The target was a nitroreductase domain-containing protein from Alphaproteobacteria.

Target sequence: MNPLFKQRHSGYSFDKTKPVSAFVLKDLLNAARWAPSCYGEEPWRYIICEKDHKNGAYEKVFHALAKPNQEWAKNAPLLIISVADYTFRKTGKNNRWAAHDTGAASAYLCLQAAASGLMAHQMGGFNGPELILEFGLPDDCIPMAVIAVGYEDSSAPPKERSRNPFSYNFYEGAWKKGIKDPR

Starting binder sequence: PTEDEMVDVMVAFLAKHPESAQEVFLMYLSPEETEEFLAVLASGDPEKLREKTREYVRKAKEFAENGPGASW

Computed backbone of the complex, before any changes:
Amino acid sequence: MNPLFKQRHSGYSFDKTKPVSAFVLKDLLNAARWAPSCYGEEPWRYIICEKDHKNGAYEKVFHALAKPNQEWAKNAPLLIISVADYTFRKTGKNNRWAAHDTGAASAYLCLQAAASGLMAHQMGGFNGPELILEFGLPDDCIPMAVIAVGYEDSSAPPKERSRNPFSYNFYEGAWKKGIKDPR
Amino acid sequence: PTEDEMVDVMVAFLAKHPESAQEVFLMYLSPEETEEFLAVLASGDPEKLREKTREYVRKAKEFAENGPGASW
């Protein structure tokens, strides 16, 4: 397994002294855009909110965060809103894979962040209707997550992580025919 | 932003994407509240839809002010 899958983690401590460069940001976005999507629809949209950018966007998204998320995300130099567009462009029909495919692109973004020495942590704790209104999202679009991105504070203690046994999540040929853990 | 403005944007989404409405509700509503909302959506009654959407908007605000802050 590529080591990036375990290196990527969702910590709570950002180094306030280290900004994310425009070059590194473009690497994150380029990684996201290479995710696969149903019919190649690419239903994801990303709104980039930089803390020191004087356009008010960071303050708007931060205000919409749930209070517990505000406590740790306040030190992230970058907040990215992931948005899913629920309309297929060609047919005008509802795209039931919009959230699924946007989640894939965001996972690619977070893996690239780890590859670039960054930490990325996604939040679902926010006021969705407020974000729709404040950022003028069209009636096809729902915000999926706010992604806090930055360099991790080197003083943060390491956090042990675990996953369920293979047999809990992975099945051979039939529901609940669990696969054994790898050696 | 005003409560009425937030209700307007949510009603617009729900009217256009009723098939996806349940995915939107899960963060802020209980299973029972979600069933009620889906029933109102299916009824086609615009006044009931607007009233239920206002309850949703108030729950979203409460979630932001007092909720646990889901993250991953």

The target's site ran from a strand and loop at His121–Asn127, across a helix bearing Pro129, Ile132 and Leu133, to Tyr86, Ile142 and the acidic pair Asp139 and Asp140. The 72-residue minibinder covered it with helices 1, 2 and 4 and its C-terminal tail. All structures and changes in binding came from a prediction model's assessment of the interface, not from experiments.

## Mutant 1: F13Q/A60L/A70M

Binder Phe13, in helix 1, lay against target Tyr86, Asp140 and Ile142. Ala60 touched target Pro129, and Ala70 paired with the target's Gly124–Gly125 backbone. Predicted binding was weaker. Leu60 and Met70 kept the old contacts, while Gln13 hydrogen-bonded to the target backbone around Asp139. Lost aromatic packing was the likeliest cause, though it was not isolated.

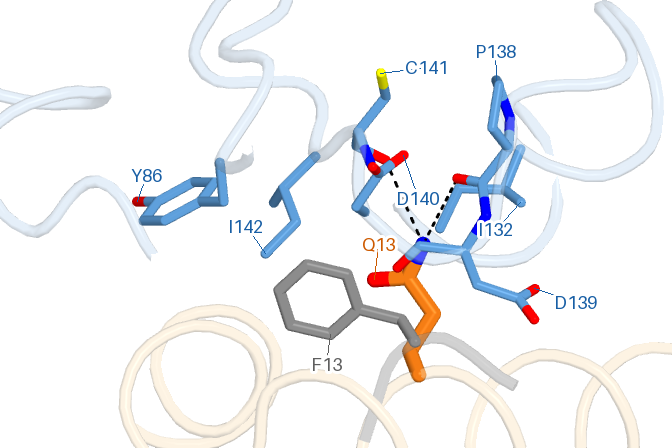
F13Q, with the old side chain gray, the new one orange, and target residues including Tyr86, Asp139 and Ile142 blue. The close-ups each come from a single predicted structure, whose polar contacts are dashed; the discussion ignores those that don't recur across predictions.

## Mutant 2: K61E/A64D

In helix 4, Lys61 grazed target Asn127, while Ala64 rested on it and bonded to target Lys67's backbone. The pair was predicted to destabilize the complex. Asp64 added a hydrogen bond to Asn127's backbone, but binder Glu23 and Tyr28 lost bonds. Partly burying a carboxylate may have been costly.

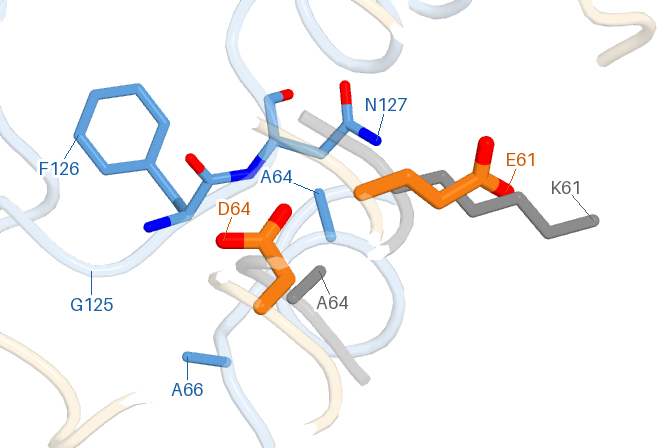
A64D and K61E beside target Ala66, Phe126 and Asn127.

## Mutant 3: F63V/A64E

Binder Phe63 covered target Gly125, near Ala64's contact with Asn127. Predicted affinity decreased. Val63 left Gly125, and Glu64 bonded to Asn127 but approached target Glu130. Lost packing and charge repulsion were both plausible causes, and binder Tyr28 also lost its bonds to the target backbone.

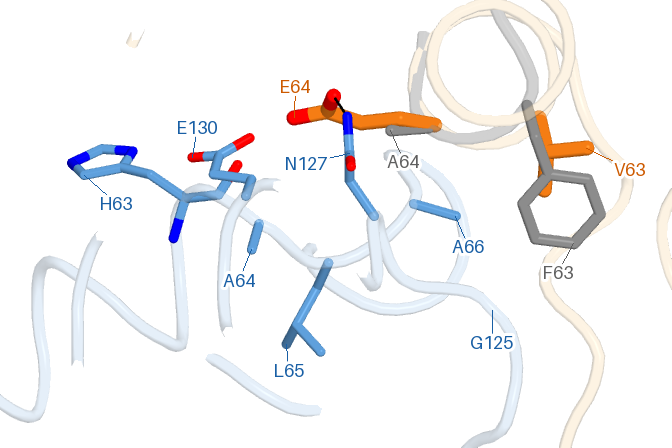
A64E and F63V near target Gly125, Asn127 and Glu130.

## Mutant 4: P1N/E5I/V57Y

N-terminal Pro1 touched target Glu130, Leu133 and Glu134. Binder Glu5 also met Leu133, and Val57, in helix 4, met target Pro129. The mutant was inferior by the score. Asn1 disengaged and Ile5 only skimmed Leu133. Tyr57 stayed on Pro129 while binder Met10 left it, perhaps crowded out by the ring.

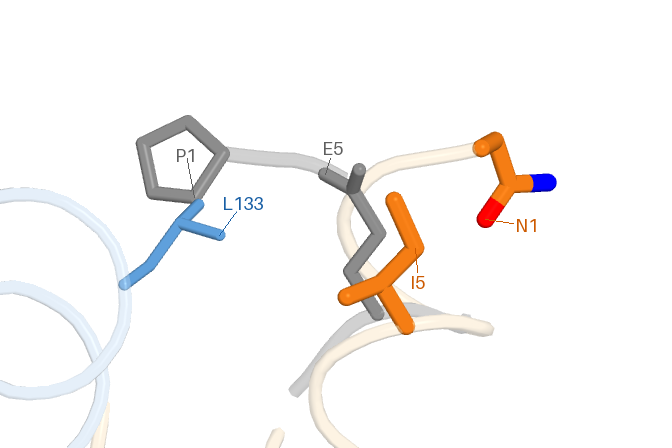
P1N and E5I near target Leu133, with the old binder laid onto the new pose.

## Mutant 5: H17A

His17, in the loop after helix 1, hydrogen-bonded to target Tyr86, Thr87, Asn94 and Asp140. Predicted binding was about the same, and the mutation was not kept. Ala17 lost all these bonds, suggesting that they offered little advantage over bonds to water.

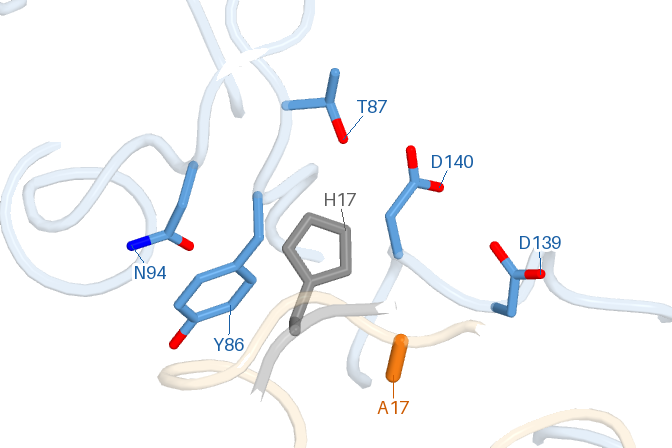
H17A among target Tyr86, Thr87, Asn94 and Asp140.

## Mutant 6: M10I

Met10, in helix 1, leaned on target Pro129. Predicted affinity hardly moved, so methionine stayed. Ile10 made the same contact, and either hydrophobic side chain apparently sufficed.

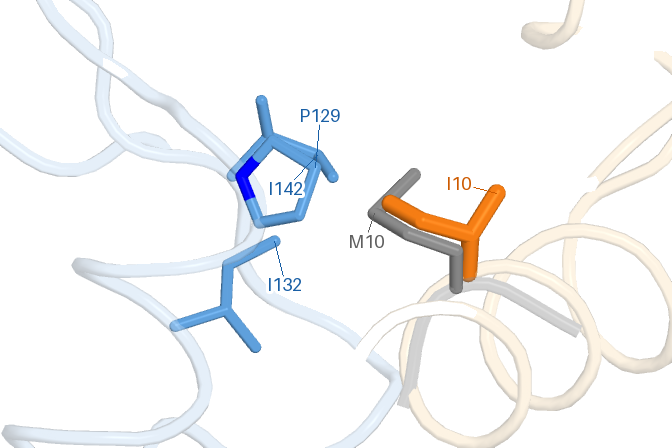
M10I with target Pro129, Ile132 and Ile142.

## Mutant 7: E23Q/G69E/A70P

Glu23, in helix 2, hydrogen-bonded to target Tyr86. In the tail, Gly69 made only glancing contacts beside Ala70's backbone pairing. This mutant was less likely to bind, by the model. Gln23 kept its bond and Glu69 reached target Pro68 and Gly125. Pro70, lacking an amide hydrogen, lost the bond to Gly125, which may have loosened the tail.

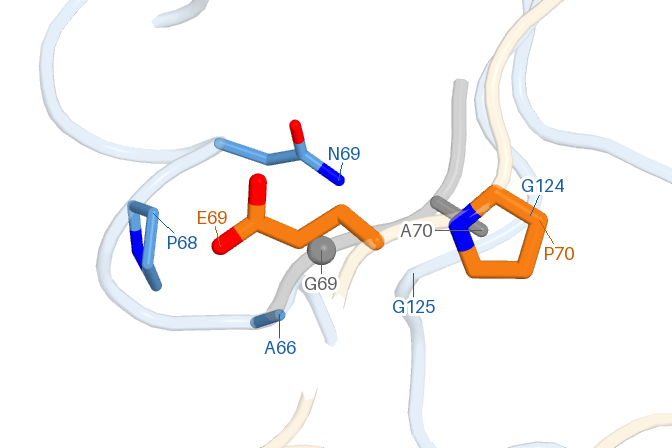
A70P and G69E beside target Pro68, Gly124 and Gly125.

## Mutant 8: E23R/V57S

Binder Glu23 and Val57 engaged target Tyr86 and Pro129, respectively. Replacing both weakened predicted binding. Arg23 lay along target Tyr86 and Ile142 and bonded to Asn94, while binder Phe13 lost Tyr86. The small, polar Ser57 let go of Pro129. Either loss could have been responsible.

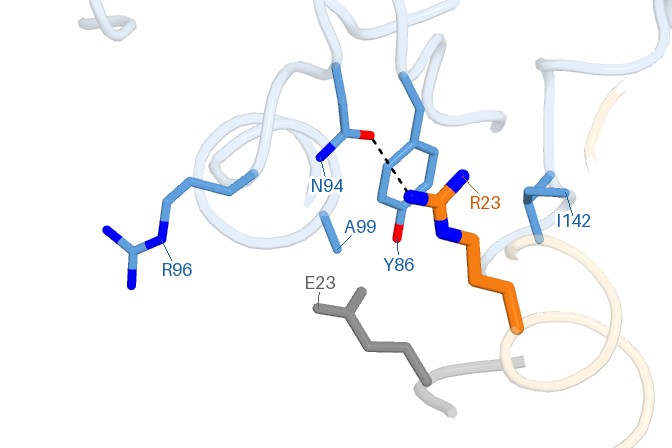
E23R near target Tyr86, Asn94, Arg96 and Ile142.

## Mutant 9: E5R/M6N/F13E

Along helix 1, Glu5 met target Leu133, Met6 met target Pro129 and Glu130, and Phe13 filled the patch beside target Ile142. Predicted affinity fell sharply. The model could not place the binder reliably, so new contacts were unknown. Removing hydrophobic groups and bringing an acid toward target Asp139 and Asp140 probably both hurt.

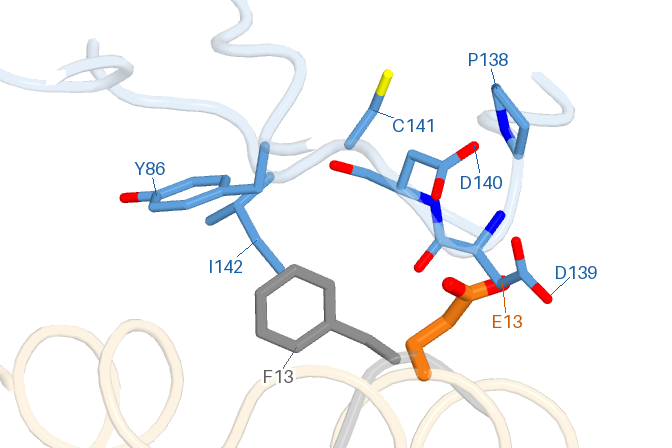
F13E laid onto the earlier design's pose, near target Tyr86, Asp139, Asp140 and Ile142.

## Mutant 10: F13L

Only Phe13 changed, giving up the ring that met target Tyr86, Asp140 and Ile142. Predicted binding was far weaker. Leu13 touched target Asp139 and Ile142 but not Tyr86, and binder Lys16 lost its salt bridge to Asp140. The patch seemed to need the ring's size and flatness, beyond hydrophobicity alone.

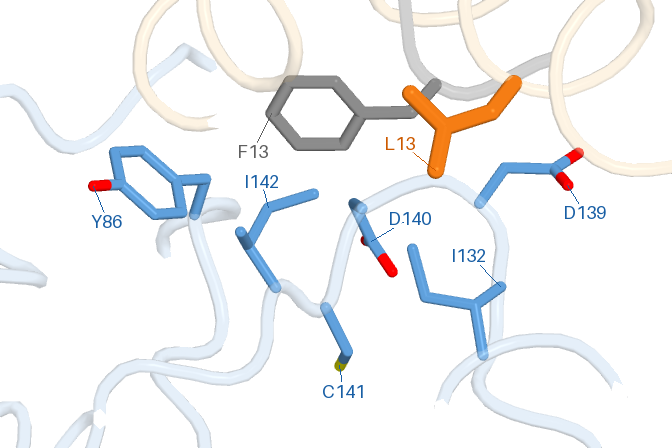
F13L beside target Tyr86, Asp139, Asp140 and Ile142.

## Mutant 11: P68V/A70S

In the tail, binder Pro68 brushed the target's own Pro68, and Ala70 paired with target Gly124 and Gly125. The mutant was roughly equal by the score and was set aside. Val68 remained peripheral. Ser70 preserved the pairing, probably what mattered here, and added a backbone bond to target Asn69.

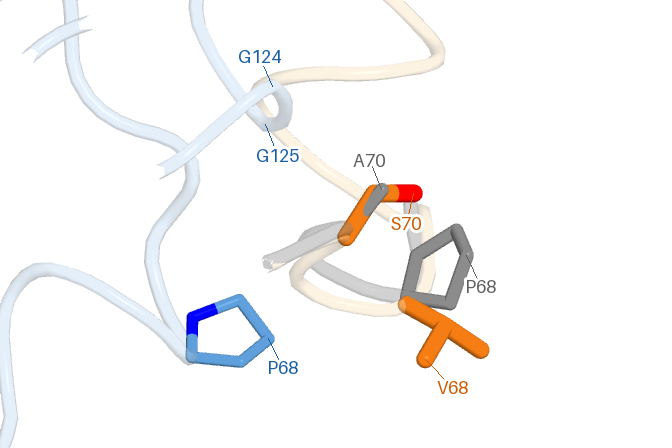
A70S and P68V with target Pro68, Gly124 and Gly125.

## Mutant 12: E5M/A15Q

In helix 1, Glu5 rested on target Leu133, while Ala15 had no lasting partner. Predicted affinity increased, making this the best design so far. Met5 stayed on Leu133, Gln15 remained free, and binder Glu23 added packing against target Tyr86. An uncharged neighbor may have suited Leu133 better, though neither mutation was tested alone.

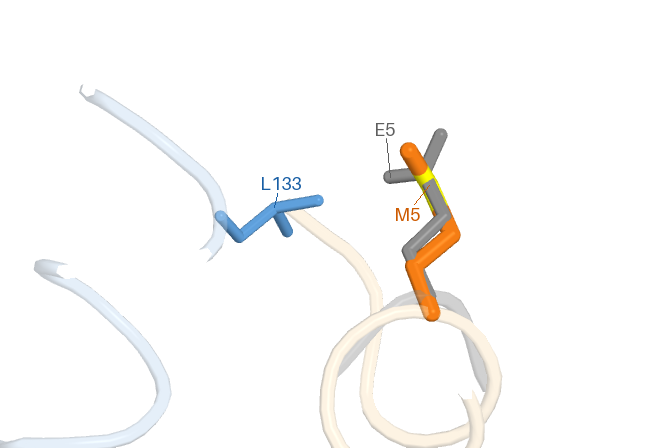
E5M beside target Leu133.

## Mutant 13: P1Y/S20A/A64V

Binder Pro1 touched target Leu133 and Glu134, Ser20 in helix 2 met target Tyr86 and Asn94, and Ala64 met target Asn127. Predicted binding matched the best design so far, which was retained. Tyr1 kept the contacts, Ala20 lost the Asn94 hydrogen bond, and Val64 added target Ala66 and Phe126. Gains and losses may have cancelled.

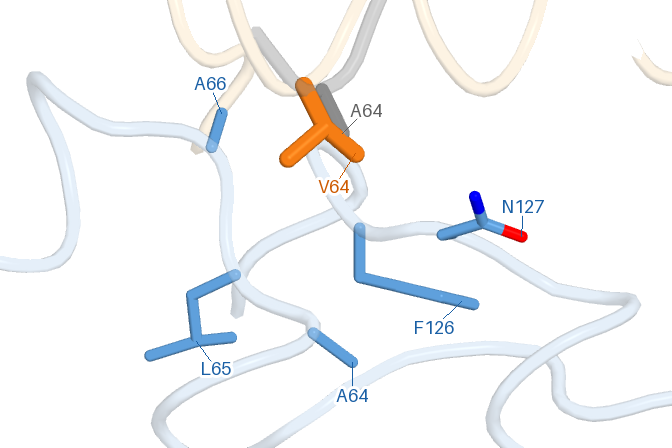
A64V near target Ala66, Phe126 and Asn127.

## Mutant 14: K16Y/M27I/P68E

Lys16, ending helix 1, formed salt bridges with target Asp139 and Asp140. Binder Met27 grazed target Ile142 and Pro143, and binder Pro68 was similarly marginal. The mutations were predicted to destabilize the complex. Ile27 lost contact and Glu68 stayed peripheral. Tyr16 touched both aspartates without balancing their charge, a likely contributor.

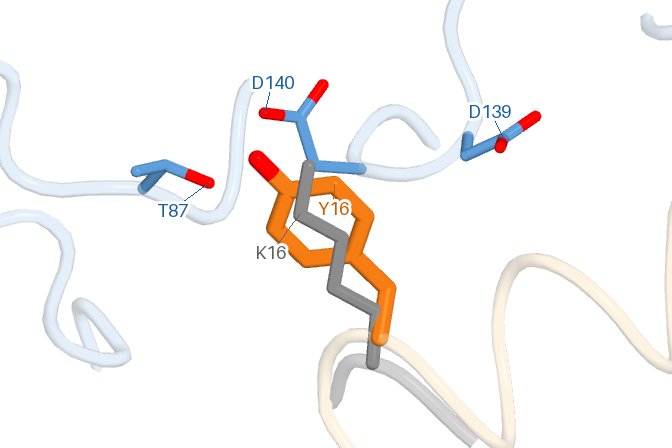
K16Y with target Thr87, Asp139 and Asp140.

## Mutant 15: F25M

Phe25, in helix 2, had no stable contact with the target. The mutant was superior by the score and was carried forward. Met25 also stayed off the interface, but binder Met27 settled onto target Ile142. Internal repacking was possible, though direct contacts did not explain the gain.

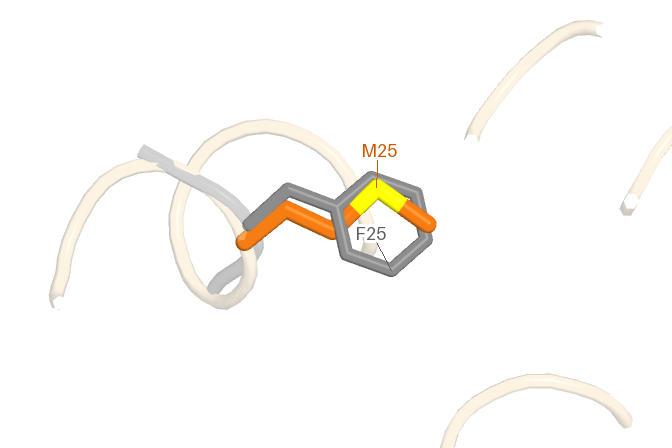
F25M, with no target residue close enough to draw.

## Mutant 16: M5Q/V9A/E36A

Binder Met5 and Val9 touched target Leu133 and Ile132, respectively, while Glu36, in helix 3, lay off the interface. Predicted binding was stronger, and all three mutations were kept. Gln5 held Leu133, and Ala9 only brushed the surface. Binder Pro1 gained target Glu130, and Met27 gained target Met144. A smaller residue at position 9 may have let the helices settle, but no mutation could be credited alone.

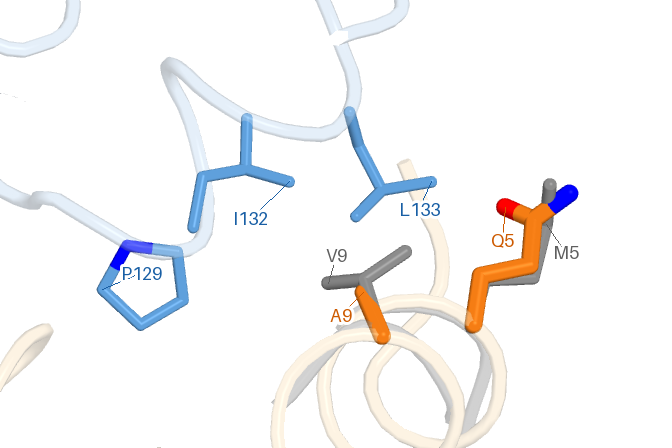
V9A and M5Q near target Pro129, Ile132 and Leu133.

## The final design

Mutant 16 was the overall best, carrying E5Q/V9A/A15Q/F25M/E36A. Its predicted binding was far stronger than the starting design's, and its interface was modelled with confidence.

Final sequence: PTEDQMVDAMVAFLQKHPESAQEVMLMYLSPEETEAFLAVLASGDPEKLREKTREYVRKAKEFAENGPGASW

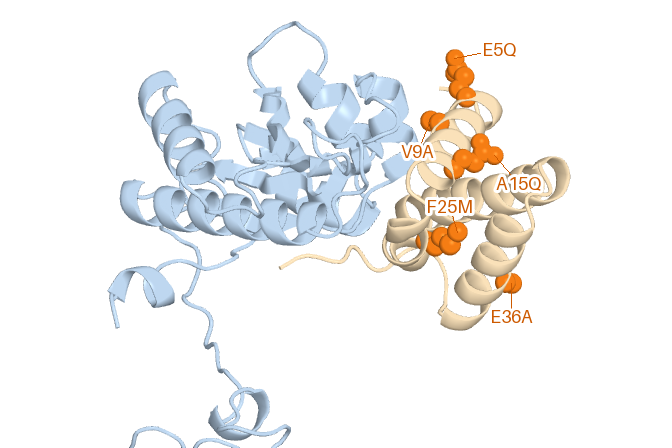
The final complex, with the target pale blue, the binder pale orange, and side chains that differ from the start as orange spheres.

The predictions most clearly favored phenylalanine at binder position 13, against target Tyr86 and Ile142. Combined mutants suggested keeping a positive charge at 16 for the target's aspartates, a compact hydrophobic residue at 57 for Pro129, and an aromatic ring at 63 over Gly125. They also favored a residue at 70 able to pair backbones, such as alanine or serine. Binder Tyr28, Ser71 and Trp72 bonded to the target's strand and loop but were never varied.

Binder position 10 accepted isoleucine, and 17 accepted alanine. Predicted gains came with methionine at 25 and, in combinations, with methionine or glutamine at 5 and alanine at 9. The model disfavored every replacement of Phe13 and, on evidence from combined mutations only, acids at 64, proline at 70 and changes to Glu23.